Biochemist: A phenylalanine on a target loop marks this site, with several binder side chains gathered around it. The target is an SseB protein N-terminal domain-containing protein from Oscillospiraceae, possibly just one domain of it.

Target: MANQNLQISGKISNEKIDNKGLIESIAEMRKEFNPDSQNKVINNALRSTFLVPAMLEKNQELVADKDNHVQFQDKQTAKFMLVNKNVKNENGEEQTISYFPVFTSKEAMDEMRKTTDQNFMPFAMKFADIANLTENTPNVSGFVIDPFTKEHNLPFTKPMLESIKQTLINFKKSREAAVKAAEEATGESAPNITVNSNKDEV

Starting 72-residue minibinder: MSEKFEKFFKRLLKALKELEKENGEKASDLFEDKKGFIFSEIEATIKDGILTLKDKDGKKEETPLFPNFFKN

The predicted pose of the binder on its target:
Amino acid sequence: MANQNLQISGKISNEKIDNKGLIESIAEMRKEFNPDSQNKVINNALRSTFLVPAMLEKNQELVADKDNHVQFQDKQTAKFMLVNKNVKNENGEEQTISYFPVFTSKEAMDEMRKTTDQNFMPFAMKFADIANLTENTPNVSGFVIDPFTKEHNLPFTKPMLESIKQTLINFKKSREAAVKAAEEATGESAPNITVNSNKDEV
Amino acid sequence: MSEKFEKFFKRLLKALKELEKENGEKASDLFEDKKGFIFSEIEATIKDGILTLKDKDGKKEETPLFPNFFKN
Repeated sequence: MANQNLQISGKISNEKIDNKGLIESIAEMRKEFNPDSQNKVINNALRSTFLVPAMLEKNQELVADKDNHVQFQDKQTAKFMLVNKNVKNENGEEQTISYFPVFTSKEAMDEMRKTTDQNFMPFAMKFADIANLTENTPNVSGFVIDPFTKEHNLPFTKPMLESIKQTLINFKKSREAAVKAAEEATGESAPNITVNSNKDEV
Repeated sequence: MSEKFEKFFKRLLKALKELEKENGEKASDLFEDKKGFIFSEIEATIKDGILTLKDKDGKKEETPLFPNFFKN
């Protein structure tokens, strides 16, 4: 089956995406900003699929995978939308910030369509695929979930994405080391794990 | 859920909060309305495992596709 470690998935918007839990968790976090509410938001976002506005280049056919997600095919080109604003940095100099807009729902994306006359399609992309696109795009500051909403916009900057990536890599390394250590200790009483809950910083 | 996984995410959240305090709080405020925002496009092409990105000025960047560390 798919042998790529990275897959940018796009989907023409006949499928309903349900991000109600994420939106509610963002609203809750904004009312009670604490580590538990923040953790719930980040966990929801990491597991979410969003609509990403894109336009396929003329004369390219759409190829859907088994889940009706449109994928980039080899030699395929798409244009992704950016939102840009000129701001002043700490030295008073003009600079442009650029973010990929992504959306929790078709309704949220349709508000974007009211501000542009482009015929873009909603690509359904998982957080991970959006993050990889963002990290690989020069001169982009990040991506933002549901821009232009007061209640539940959620930006992810490149430094935040790099921190998330490093943390996930370190977690995988620690887990792999623990599994390897357990395998090298094969023949000892493996069930003792159930007795030792106090020895690990649980 | 594993207790080690929950502790891991709490450290992740703390790092994100510190970065967000520097960059993200201002970014969230910027996206409350669309005033001053202009739309643009960036072109992405995948060929032979290479991602090519071309901005509106025609400047290109090429990078190999990375392993997706955000997937399980």

Structural biologist: That is the target's F148. Every structure and every shift in binding here comes from computation, with nothing measured.

Biochemist: Each trial builds on the best design so far, the incumbent. With F31->I and E32->R, does the binder still hold on as well?

Structural biologist: No, it is predicted to hold on far less well, and no reliable pose emerges. Binder F31 normally nestles among target Y99, V144, P147, N153 and P155, while E32 touches target K150. Losing the ring or placing arginine beside lysine could each be responsible.

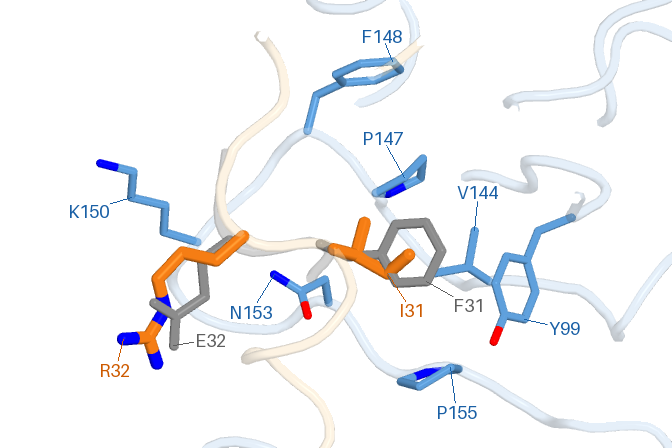
F31->I and E32->R, with old side chains gray, new ones orange and target residues, including Y99, F148 and K150, blue. Dashes in these pictures mark polar contacts in a single prediction; the text follows the consensus of the predictions, so the two can differ.

Biochemist: Following N68->R, how does the binder compare with the incumbent?

Structural biologist: Predicted binding is comparable, so the starting design stays. This loop residue trades contact with target A128 for a salt bridge to D129 and packing against N132. Lost contacts along the binder's helix may offset that.

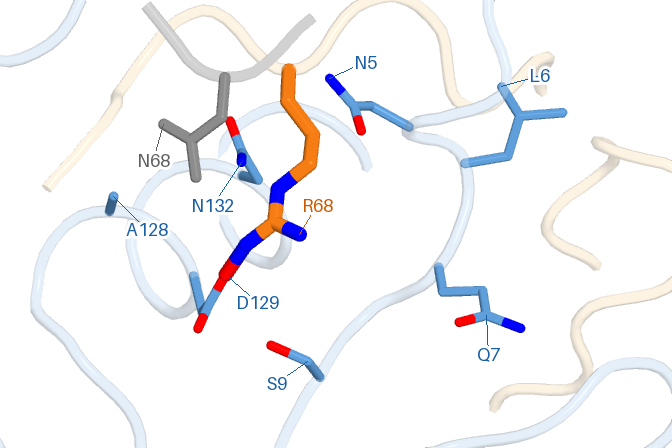
N68->R near target A128, D129 and N132.

Biochemist: Do K34->H and S40->Y impair binding?

Structural biologist: Yes, predicted binding is severely impaired, with no dependable pose. Binder loop residue K34 originally rests on target T115 and F148, while strand residue S40 hydrogen-bonds to target N84 and the L82 backbone. Tyrosine might crowd that pairing, but neither mutation is tested alone.

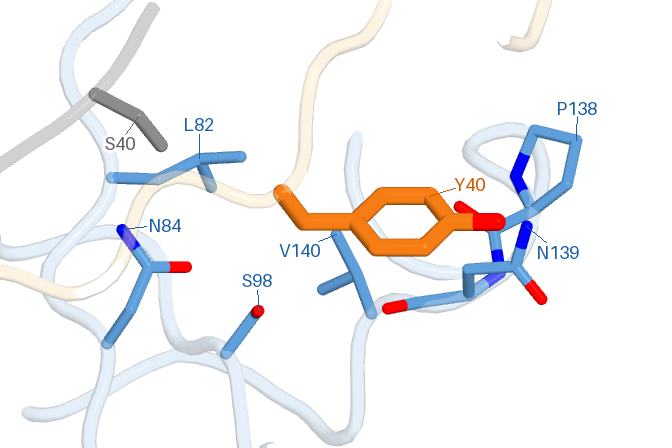
S40->Y laid onto the earlier pose, near target L82, N84 and N139.

Biochemist: Might the E41->D variant be expected to bind more poorly?

Structural biologist: Yes, far poorer binding is expected, and the binder cannot be placed confidently. E41, on its first strand, forms a salt bridge with target K79. Aspartate keeps the charge but is one carbon shorter, which suggests that reach matters.

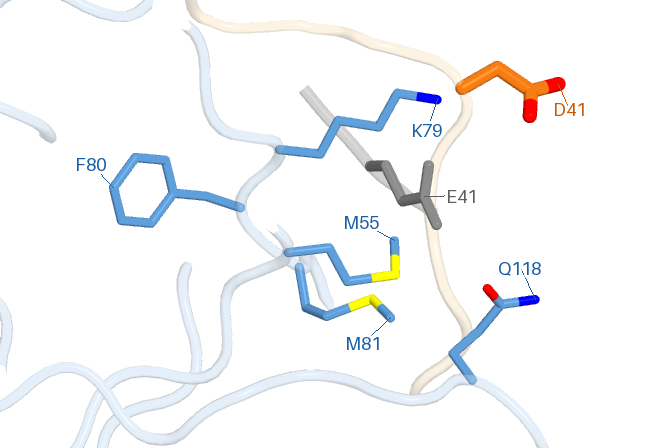
E41->D laid onto the earlier pose, near target M55 and K79.

Biochemist: Give a verdict on E61->Y: tighter, looser or the same?

Structural biologist: Tighter, by prediction, making this the incumbent. On the binder's third strand, tyrosine keeps the contact with target P138 and adds a hydrogen bond to N139. An aromatic ring plausibly suits the proline surface better than a carboxylate does.

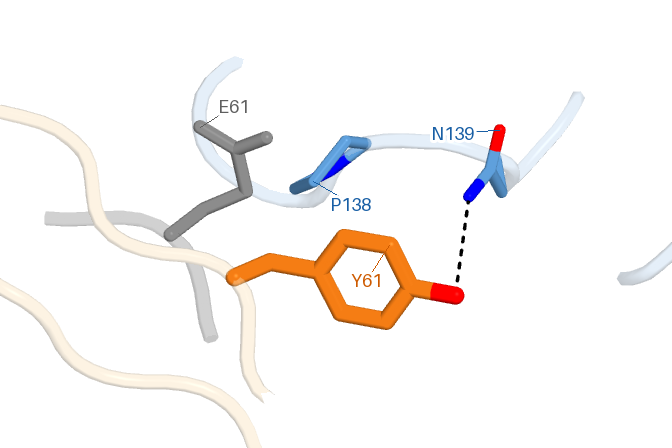
E61->Y beside target P138 and N139.

Biochemist: Does the F69->E variant hold on as well as before?

Structural biologist: Yes, and even better in the model, so it is carried forward. Both side chains at this loop position lie against target K165 and I169. The partners are unchanged, but glutamate probably complements the lysine's positive charge.

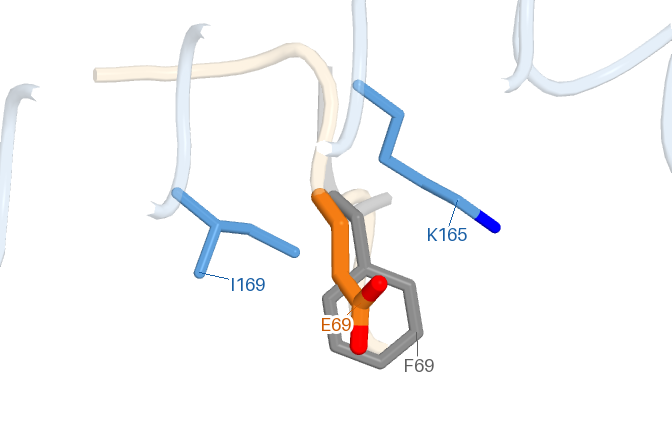
F69->E beside target K165 and I169.

Biochemist: After K21->H and E32->G, how does binding compare?

Structural biologist: It is computed to be comparable, and neither is kept. Helix position 21 has no stable contact either way. Glycine gives up target K150 for a backbone hydrogen bond to P147, and binder K34 gains a salt bridge to target E111. Binder F31 loses backbone bonds to target F148 and T149, so the changes may cancel.

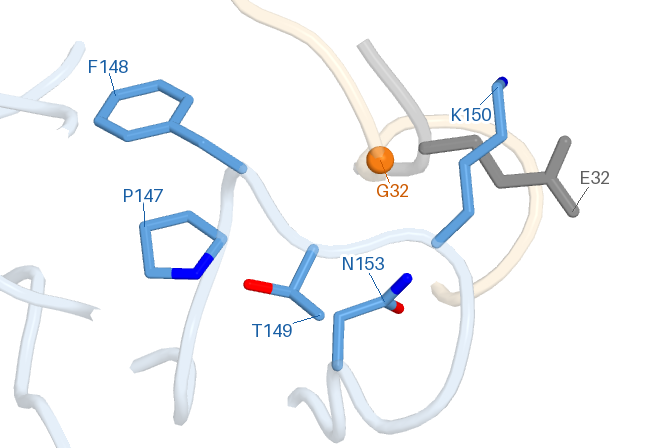
E32->G near target P147, F148 and K150.

Biochemist: Does combining F8->W with N23->T impair binding?

Structural biologist: No, it improves predicted binding, and both join the incumbent. Tryptophan keeps contact with target T167 and adds target I42. Position 23, previously without a steady partner, now meets target V87 and I97. Both helix mutations add nonpolar contact, so either could explain the gain.

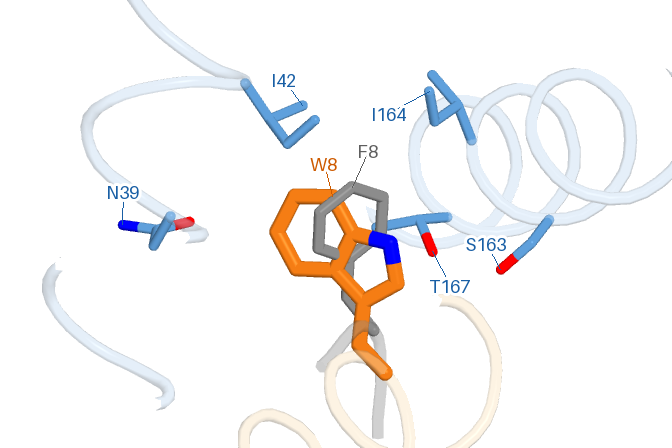
F8->W near target I42, I164 and T167.

Biochemist: Might I42->Q with F70->L bind more poorly?

Structural biologist: Yes, poorer binding is expected. Glutamine preserves the strand's contacts and adds target T137, but puts a polar group against target L82 and F100. In the binder's tail, F70 spans target A128, A131, N132, E135, L161 and K165, whereas leucine only grazes L168. This trial cannot separate the two effects.

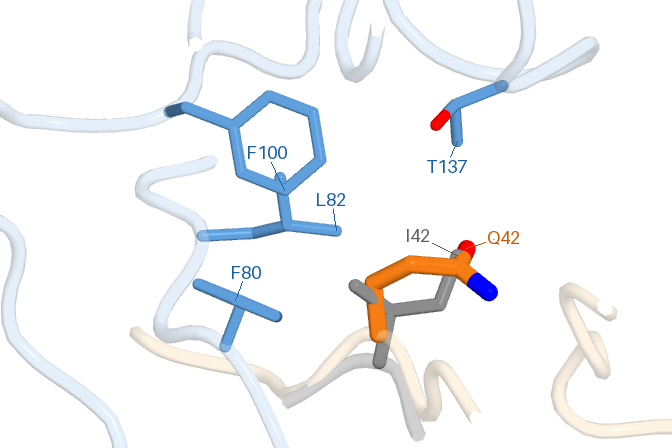
I42->Q near target F80, L82, F100 and T137.

Biochemist: What is the verdict on I46->E?

Structural biologist: About the same predicted binding, so isoleucine stays. Glutamate loses packing against target F72 and a backbone bond to K75, but keeps the one to Q76. This end of the binder's strand seems tolerant.

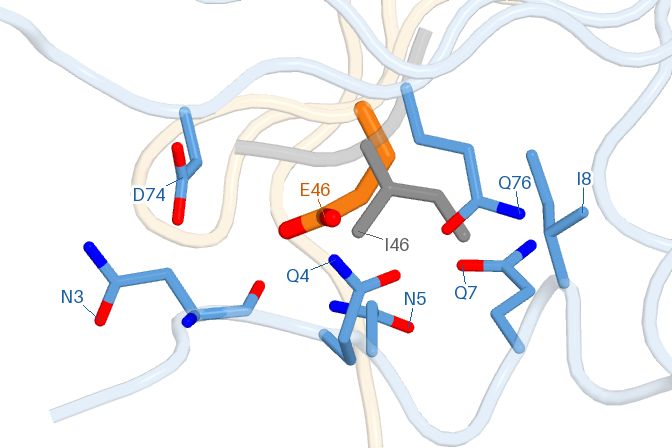
I46->E near target I8, D74 and Q76.

Biochemist: With W8->F and F66->K, does the binder hold on as well?

Structural biologist: Yes, it is predicted to hold even better, and becomes the incumbent. Phenylalanine retains target I42 and T167 and adds S163 and I164. Binder loop position 66 goes from no lasting contact to brushing target N5, L6 and N132. A better helix fit or a more polar loop might help, but neither is isolated.

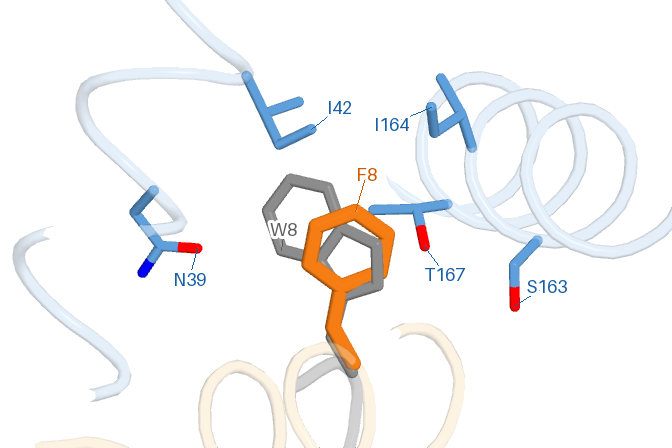
W8->F near target I42, S163, I164 and T167.

Biochemist: Following E41->D and N68->D, how does the binder compare?

Structural biologist: Its modelled binding is far worse. Position 41 loses target M55 and the K79 salt bridge. Position 68 loses hydrogen bonds to target A128 and D129, along with its packing. Repulsion from D129 is possible, but E41->D is already damaging alone and could account for the result.

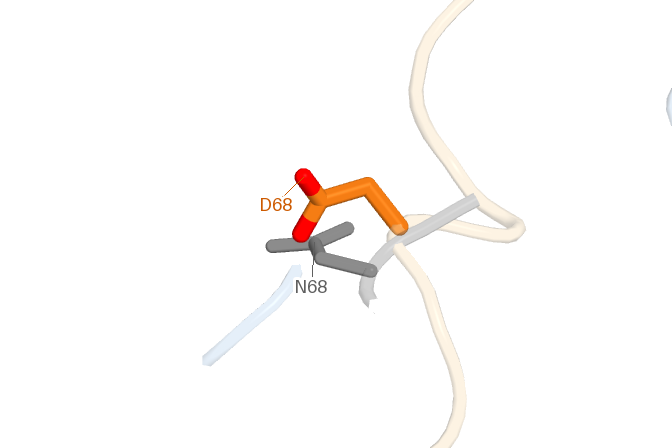
N68->D, with the old binder laid onto the new pose.

Biochemist: Does E43->P impair binding?

Structural biologist: Yes, predicted binding is impaired. Proline removes a negative charge near target E57 and still touches K79, but loses T77. Its constrained backbone probably suits this paired strand poorly, outweighing any relief from repulsion.

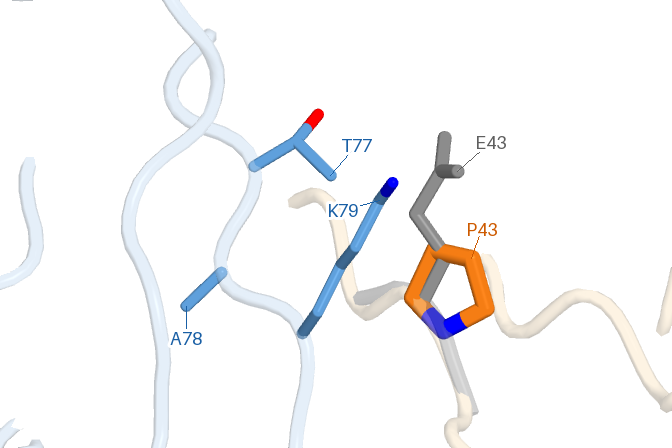
E43->P beside target T77, A78 and K79.

Biochemist: Might E22->Y be expected to weaken binding?

Structural biologist: Yes, much poorer binding is expected. The helix glutamate hydrogen-bonds to target Q95, whereas tyrosine only skims T157. Binder T23 also loses target V87 and I97, and binder L19 loses target P155, suggesting that the ring unseats this end of the helix.

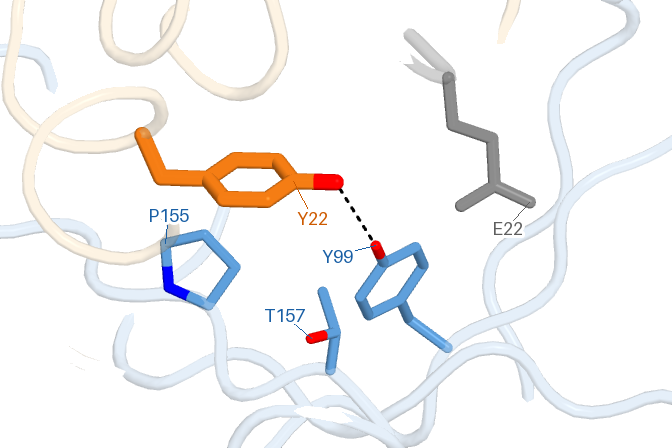
E22->Y near target Y99, P155 and T157, with the old binder laid onto the new pose.

Biochemist: And A15->R: tighter, looser or the same?

Structural biologist: Looser, in the prediction. The helix alanine fits against target P159 and M160, while arginine finds no steady partner. There is probably too little room on that nonpolar patch for a long, charged side chain.

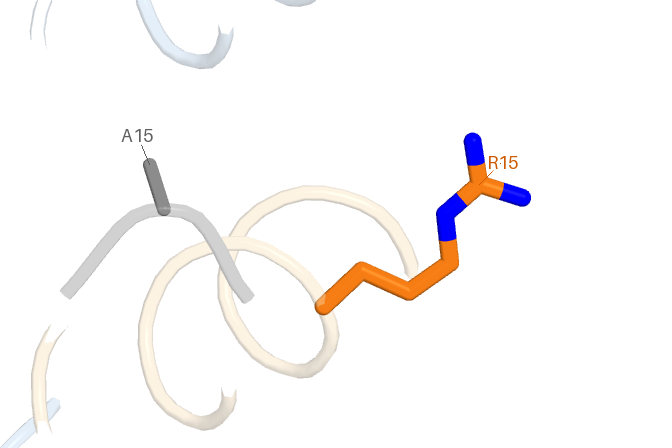
A15->R, with the old binder laid onto the new pose.

Biochemist: With F70->L alone, does the binder hold on as well?

Structural biologist: No, it is predicted to hold less well. Leucine keeps target A128 and K165 and picks up F127 and I164, but loses A131, N132 and L161. The broad ring seems to fill this space better. That could also explain the earlier paired result, leaving I42->Q unresolved.

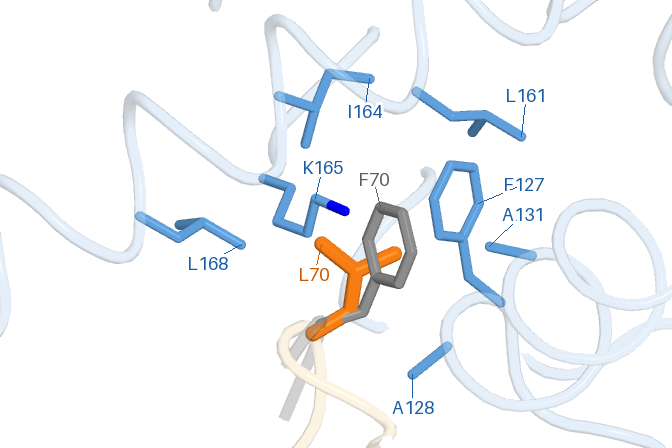
F70->L near target F127, A128, L161 and K165.

Biochemist: Which design comes out best overall?

Structural biologist: The one carrying N23->T, E61->Y, F66->K and F69->E, with position 8 back at phenylalanine. It is predicted to bind far better than the start, with a confidently modelled interface.

Final design: MSEKFEKFFKRLLKALKELEKETGEKASDLFEDKKGFIFSEIEATIKDGILTLKDKDGKKYETPLKPNEFKN

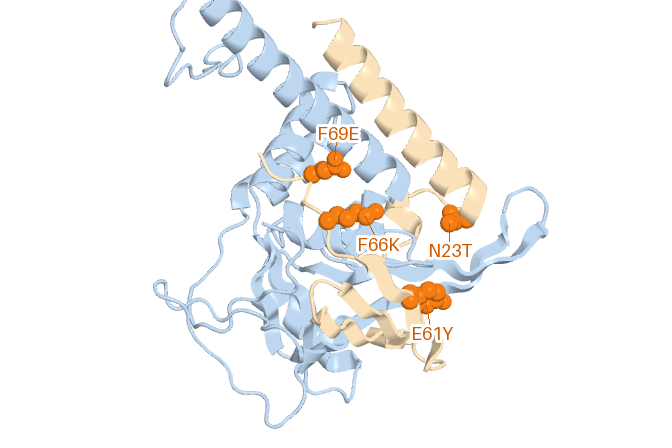
The final complex, with the target pale blue, the binder pale orange and side chains that differ from the start as orange spheres.

Biochemist: What does this target want from a binder?

Structural biologist: The predictions favor a binder strand, residues 38 to 46, paired along target K75 to N84, with a full-length glutamate at 41 reaching target K79. Binder F31, F37 and F39 supply aromatic packing around the target's F148 loop, though their individual contributions are untested. The binder's helix does best with small A15 and hydrogen-bonding E22. Elsewhere, the predictions favor tyrosine at 61 against target P138, glutamate at 69 beside target K165, and phenylalanine at 70. Binder F8, T23 and K66 have support only from paired mutations.

They disfavor shortening binder E41, proline at 43, arginine at 15, tyrosine at 22 and leucine at 70, as well as the pairs F31->I with E32->R and K34->H with S40->Y.